# Interface mutations in a nanobody against an EthD domain-containing protein

A phenylalanine on a β-strand is the only aromatic residue at the site studied here, on an EthD domain-containing protein from Alphaproteobacteria. The binder is a 121-residue nanobody.

Target sequence: MKDYCFVVFTKPVAGQDAEYNRWYDTRHVPDVLAVPGFVSARRYAADVEGGRQYLALYGMKADDPEAVLADLSARAGTERMPMSPALDNESISAVLYEALEPLEAASE

Starting binder: QVQLVETGGGLVQPGGSLRLSCTASGFTIQYFTMHWVRQAPGKGLEWLSSIFAFNNNKSYADSVKGRFTISRDNAKNTLYLQMNSLQPDDTAVYFCARSVSYRDSDEMDYWGQGTQVTVSS

Backbone model:
């Protein structure tokens, strides 16, 4: 079992930041964390060209991370994981990162 | 039931253009990595292009880069391949395919039946 970070950038539809963030925080993050293999989530924001951009960092622990992402894909857009019309679908950028070994091992 | 149906193939003269469509049912196309692959007569499968799950990142084989453009219409659940500057060696059956890997096309789990493209004068 290895550790991963699923790094997701998105933007709201122009002028819909409030509804986008409400959906993201109250529905979407919980729904992603319900996918077995995802263990944590934290969201960040920055001002970029074209408006405010949002980042979600999801921690994942899995033997088969591609199976976890396949499960996520199968849920997205269904009643288990409804997607918001306030999300700009063309803005979505997601990359899975494998955790590198830390410089110092933790003591048990 | 997952299905992929390609349309838009046909006969075109060298230098011509075609747009292929692949309509998906049974799944949401935006959340899967989608591919175009072709098979010329008597040849193996040749990967052409991918559009990645969850984003619009795209990749192309060198043989088609600059001439072909992959895209999708999420509202219609449809994948497209715009093919420009077609030449006789582009003659093939063109398939769309789905994979579960968002970054890698090593495993394609569903394929369409294909559409014939013939480039001839």
């Amino acid at each position: 079992m290895k550790d991963y970070c699923f790094v997701v950038f998105t933007k709201p539809v122009a002028g819909q930041d409030a509804e986008y963030n409400r959906w993201y925080d109250t529905r979407h993050v919980p729904d992603v964390l319900a996918v077995p293999g995802f263990v944590s989530a934290r969201r960040y924001a920055a001002d970029v060209e074209g408006g405010r951009q949002y980042l979600a960092l999801y921690g994942m622990k899995a033997d088969d991370p591609e199976a976890v992402l396949a499960d996520l894909s199968a849920r997205a857009g269904t009643e288990r994981m409804p997607m918001s019309p306030a999300l700009d679908n063309e803005s979505i950028s997601a990359v899975l990162y494998e955790a590198l070994e830390p410089l110092e091992a933790a003591s048990e | 039931q997952v299905q992929l149906v390609e349309t838009g193939g046909g006969l075109v003269q060298p230098g011509g253009s075609l747009r292929l469509s692949c309509t998906a049912s049974g799944f949401t196309i935006q959340y899967f990595t989608m591919h175009w692959v072709r098979q010329a007569p008597g040849k193996g499968l040749e990967w052409l292009s991918s559009i990645f799950a969850f984003n619009n990142n795209k990749s192309y084989a060198d043989s088609v880069k600059g001439r072909f453009t992959i895209s999708r219409d999420n509202a219609k659940n449809t994948l497209y391949l715009q093919m420009n500057s077609l030449q006789p060696d582009d003659t093939a059956v063109y398939f769309c395919a789905r994979s579960v890997s968002y970054r890698d096309s090593d495993e394609m789990d569903y394929w369409g039946q294909g559409t014939q493209v013939t480039v001839s004068s």

Every structure and binding outcome described here is computed rather than measured. Numbering is sequential along each chain and follows no antibody scheme. Each round mutates the reference, meaning the best design so far, which is kept unless a replacement is stated.

## Round 1: Y102V

Binder Y102, in CDR3, rests on target L69 and L96 and hydrogen-bonds to the L96 backbone. It becomes valine, and the predicted outcome is essentially no change in binding. V102 contacts target L69 and A70 and bonds to E66 through its backbone. New contacts from binder F32, S101 and R103 may help offset the lost ring.

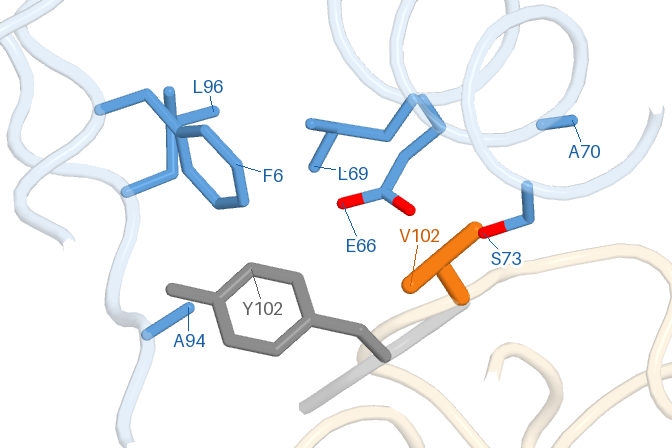
Y102V near target E66, L69, A70 and L96, with the old side chain gray, the new one orange and target residues blue. In every panel, a dashed line is a polar contact in that particular model; the discussion ignores those that don't recur across predictions.

## Round 2: F54Y

Binder F54, in CDR2, lies against target F6, L72, S73 and A94. The predicted effect of F54Y, judged against the reference, is a reduction in binding. The variant cannot be placed reliably; the added hydroxyl may suit this largely nonpolar patch poorly.

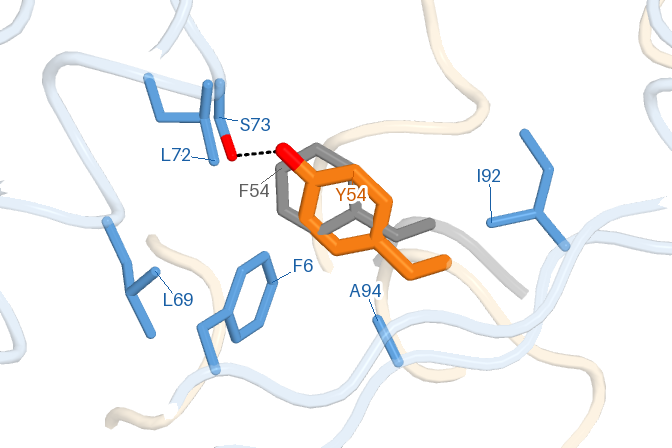
F54Y with target F6, L72, S73 and A94.

## Round 3: Y102I

Isoleucine replaces the binder tyrosine that touches target L69 and L96. Once Y102I is made, the binder is expected to grip about as tightly as the reference. I102 meets target F6 and L69, and binder S101 gains a hydrogen bond to target E66, apparently an even trade.

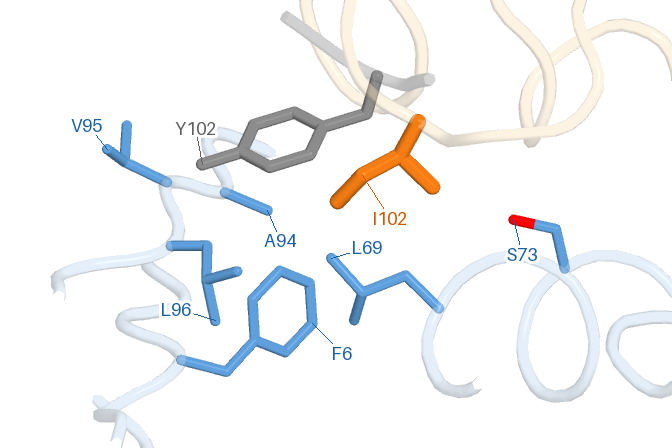
Y102I with target F6, L69 and L96.

## Round 4: F54V

Valine replaces the binder ring lying against target F6, L72, S73 and A94. Per the model, F54V probably lowers affinity. No dependable pose emerges, but valine is plausibly too short to span this patch.

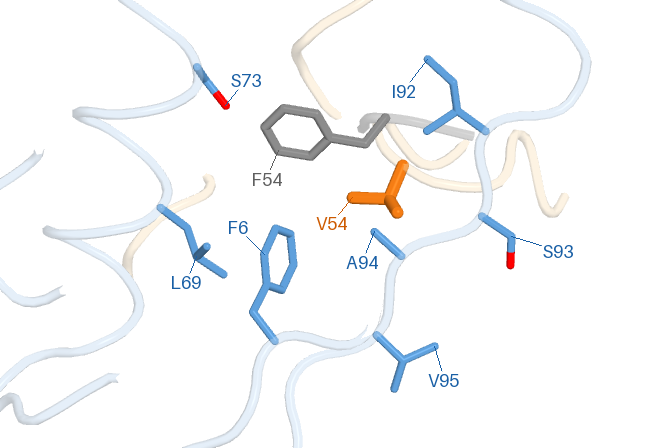
F54V laid onto the reference pose, near target F6, S73 and A94.

## Round 5: Y31F

Binder Y31, in CDR1, contacts target S73, A76 and M83, and its backbone hydrogen-bonds to S73. In essence, Y31F leaves predicted binding as it was. F31 keeps all these contacts, suggesting that the hydroxyl is dispensable here.

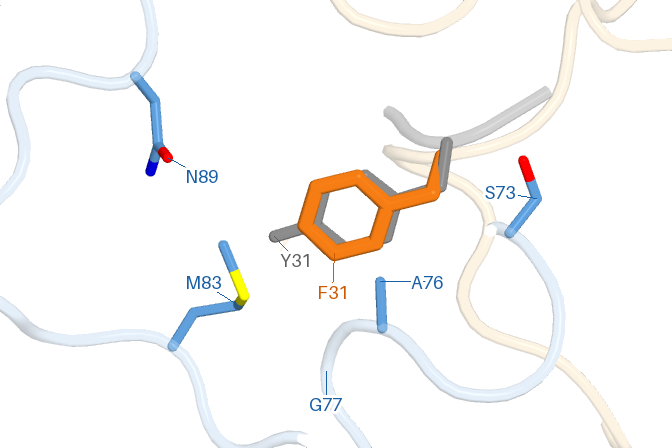
Y31F with target S73, A76 and M83.

## Round 6: N55Y

Binder N55, in CDR2, hydrogen-bonds to the backbone of target strand residue A94. Introduced into the binder, N55Y gives a compromised predicted affinity. Its pose is uncertain, though a bulky ring may be unable to reproduce the amide's bond.

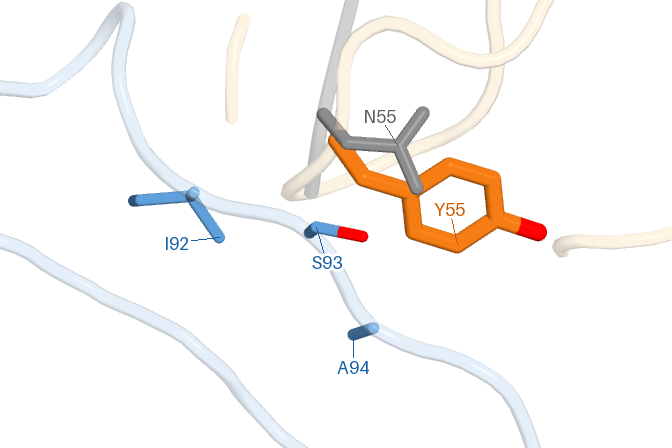
N55Y with target I92, S93 and A94.

## Round 7: Y102M

Binder Y102, still against target L69 and L96, becomes methionine. The predicted outcome for binding is an improvement, and this variant becomes the reference.

M102 contacts target F6, L72 and S73, and its backbone bonds to S73. Binder F54 gives up target F6 and L72 for I92, while binder F32 gains target A74 and binder S101 bonds to target E66. The flexible, nonpolar methionine may help by letting CDR3 take over the hydrophobic patch from CDR2.

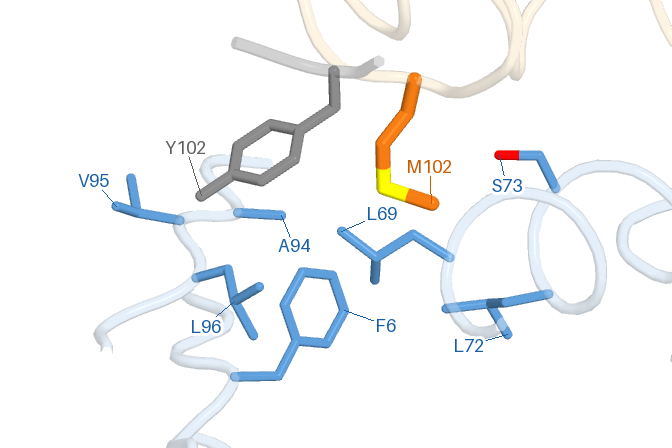
Y102M with target F6, L69, L72 and S73.

## Round 8: S101G

Binder S101, in CDR3, hydrogen-bonds to target E66 and touches L69 and A70 on the helix. The computed effect of S101G on binding is neutral. Glycine only grazes E66 and A70, so the serine's contacts seem either minor or balanced by small adjustments elsewhere.

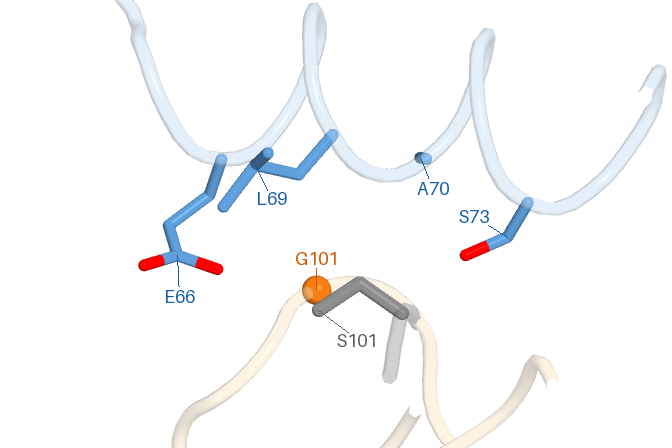
S101G with target E66, L69 and A70.

## Round 9: N55S

In the current reference, binder N55 has no persistent target contact. With N55S in place, the binder is expected to hold the target more loosely. The variant has no reliable pose, and the contacts do not explain the loss.

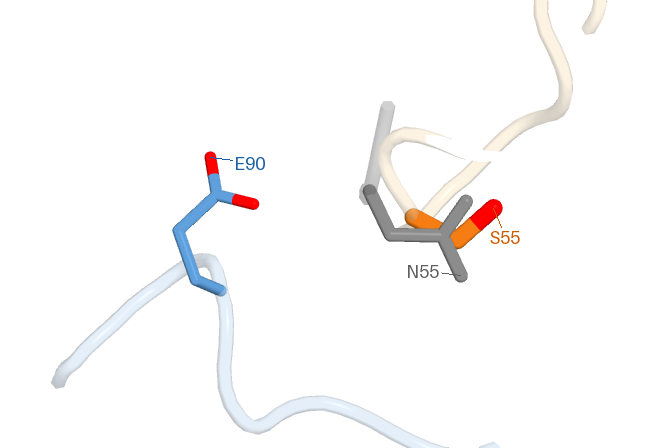
N55S laid onto the reference pose, near target E90.

## Round 10: M102F

Binder M102 sits against target F6, L72 and S73. According to the model, M102F probably boosts affinity, and it is carried forward.

F102 contacts target F6 and L69 and keeps the backbone bond to S73. Binder Y31 gains a hydrogen bond to target N89, while binder S101 loses its bond to target E66. A rigid ring without tyrosine's hydroxyl plausibly suits the aromatic and aliphatic surface here.

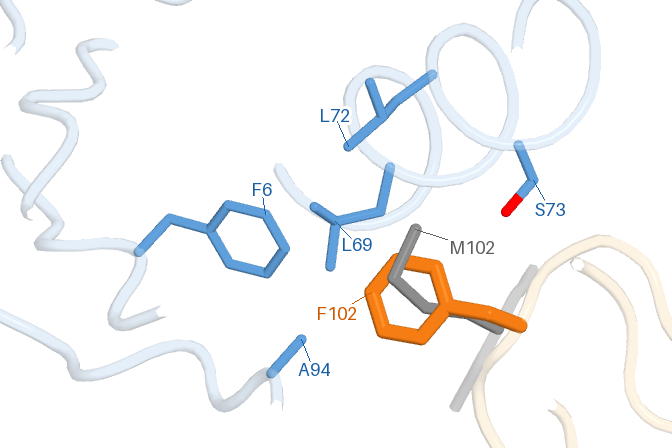
M102F with target F6, L69, L72 and S73.

## Round 11: F102L

Leucine replaces the binder ring that meets target F6 and L69. What F102L does is sharply reduce predicted binding, leaving no trustworthy pose. Leucine is also nonpolar, so shape and reach probably matter beyond hydrophobicity, although the contacts do not explain why valine and isoleucine are tolerated in place of tyrosine.

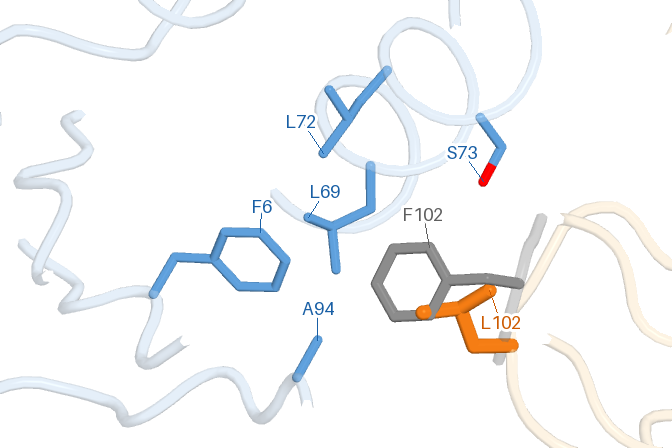
F102L laid onto the reference pose, near target F6 and L69.

## Round 12: F32G

Binder F32, in CDR1, covers target helix residues S73 and A74. Introducing F32G gives a severely compromised predicted affinity. The binder cannot be positioned with confidence; glycine removes the packing surface and may also loosen the loop.

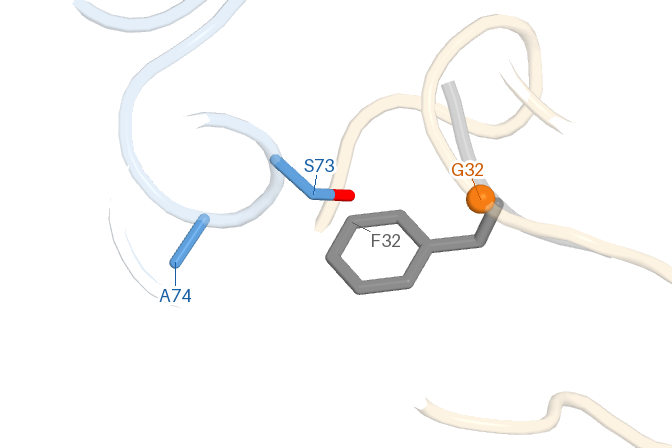
F32G with target S73 and A74.

## Round 13: T28Q

Binder T28, in CDR1, only brushes target loop residues A76 and G77. It becomes glutamine, and the predicted outcome is a decline in binding.

Q28 lies against G77 and hydrogen-bonds to its backbone, but the pose shifts. Target N89 loses its packing with binder Q30 and its bond to binder Y31, and binder F32 leaves target A74. The new peripheral bond appears to cost more than it adds.

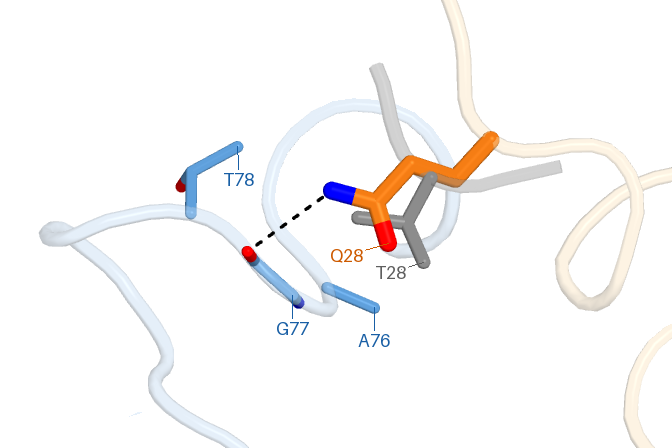
T28Q with target A76, G77 and T78.

## Round 14: Y31L

Binder Y31 now rests on target A76 and M83 and bonds to S73 and N89. Relative to the reference, the modelled effect of Y31L is a large reduction in binding. No clear pose results. Given the earlier tolerance of phenylalanine, the aromatic ring is probably what matters.

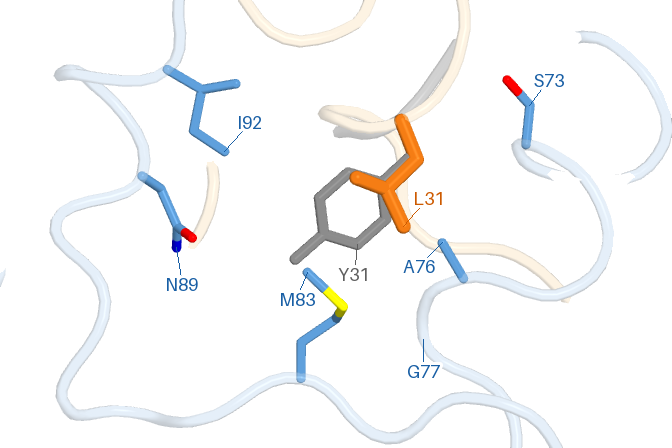
Y31L with target S73, A76, M83 and N89.

## Round 15: F54V

Valine again replaces binder F54, which now lies against target I92. After this mutation, the binder is expected to grip far more loosely than the reference. Its placement is uncertain, but the loss suggests that the ring remains important despite its changed partners.

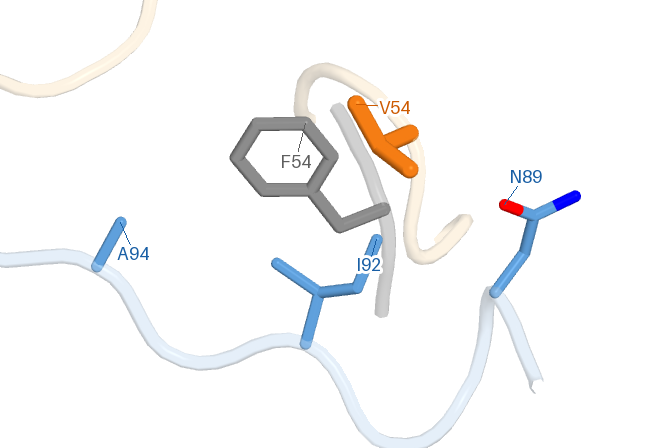
F54V with target N89, I92 and A94.

## Round 16: N55K

Binder N55 makes only glancing contact with target E90. Per the model, N55K probably lowers affinity greatly, despite offering a positive charge near a glutamate. No reliable pose accounts for this. With tyrosine and serine also disfavored, asparagine may support the shape of CDR2.

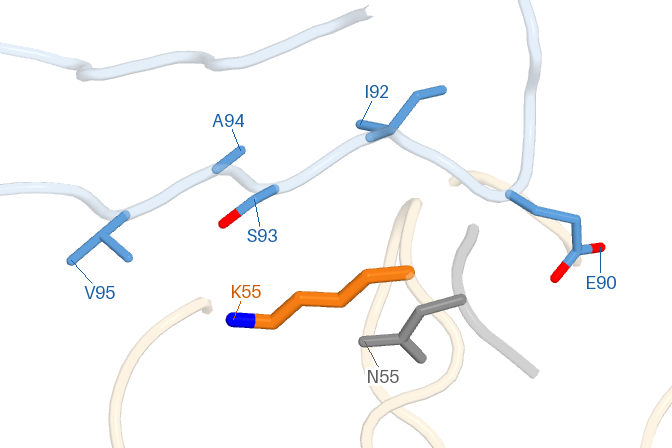
N55K with target E90, I92 and A94.

## Round 17: F54R

Arginine replaces binder F54 beside target I92. In short, F54R cuts predicted binding steeply. The pose is unresolved, but a charged, flexible side chain is probably a poor partner for isoleucine.

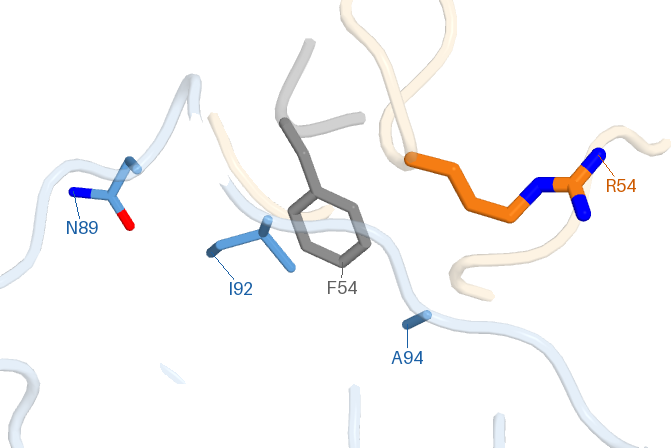
F54R laid onto the reference pose, near target N89, I92 and A94.

## Round 18: Q30N

Binder Q30, in CDR1, touches and hydrogen-bonds to target N89. Introduced into the binder, Q30N gives a greatly improved predicted affinity, and the variant becomes the reference.

N30 keeps the hydrogen bond with a side chain one carbon shorter. Target N89 gains a bond to the backbone of binder F54 and loses the one to binder Y31, while binder F102 adds contact with target A94. The shorter amide may let the loops settle closer to the target.

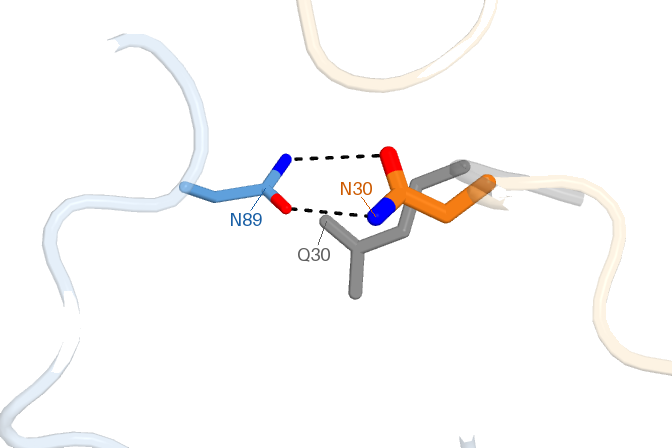
Q30N with target N89.

## Final design: Q30N+Y102F

The best design overall carries Q30N+Y102F, with position 102 changed by way of methionine. It is predicted to bind far better than the start, and its interface is modelled with moderate confidence.

Final binder: QVQLVETGGGLVQPGGSLRLSCTASGFTINYFTMHWVRQAPGKGLEWLSSIFAFNNNKSYADSVKGRFTISRDNAKNTLYLQMNSLQPDDTAVYFCARSVSFRDSDEMDYWGQGTQVTVSS

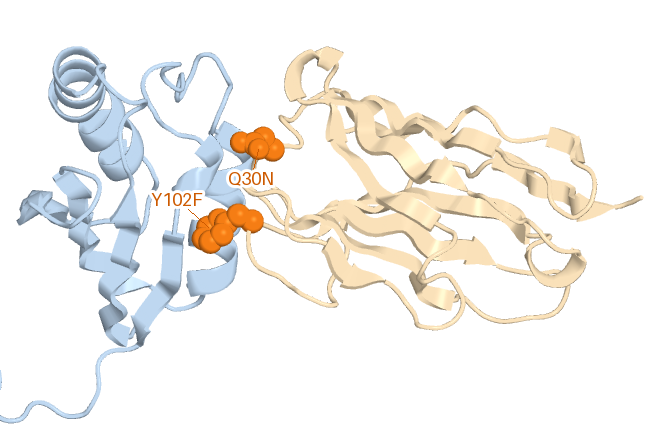
The final complex, with the target pale blue, the binder pale orange and the side chains of binder N30 and F102 as orange spheres.

## What the target wants from a binder

The predictions favor aromatic packing supported by short amides. At binder position 102 they prefer phenylalanine against target F6, L69 and A94, with methionine next. They also favor phenylalanine at 54 against target I92, an aromatic ring at 31 against target A76 and M83, and retention of binder F32 over target S73 and A74.

Asparagine is preferred at binder position 30, where it bonds to target N89, and at 55, despite little direct contact. Binder N56 hydrogen-bonds to target E90 and binder R103 forms a salt bridge with target E66, but neither is tested by mutation. Position 101 tolerates glycine in the one background tried.

The predictions disfavor leucine at binder positions 31 and 102, glycine at 32, and glutamine at 28. They also argue against replacing binder F54 or N55 with the smaller, larger or charged side chains tried here.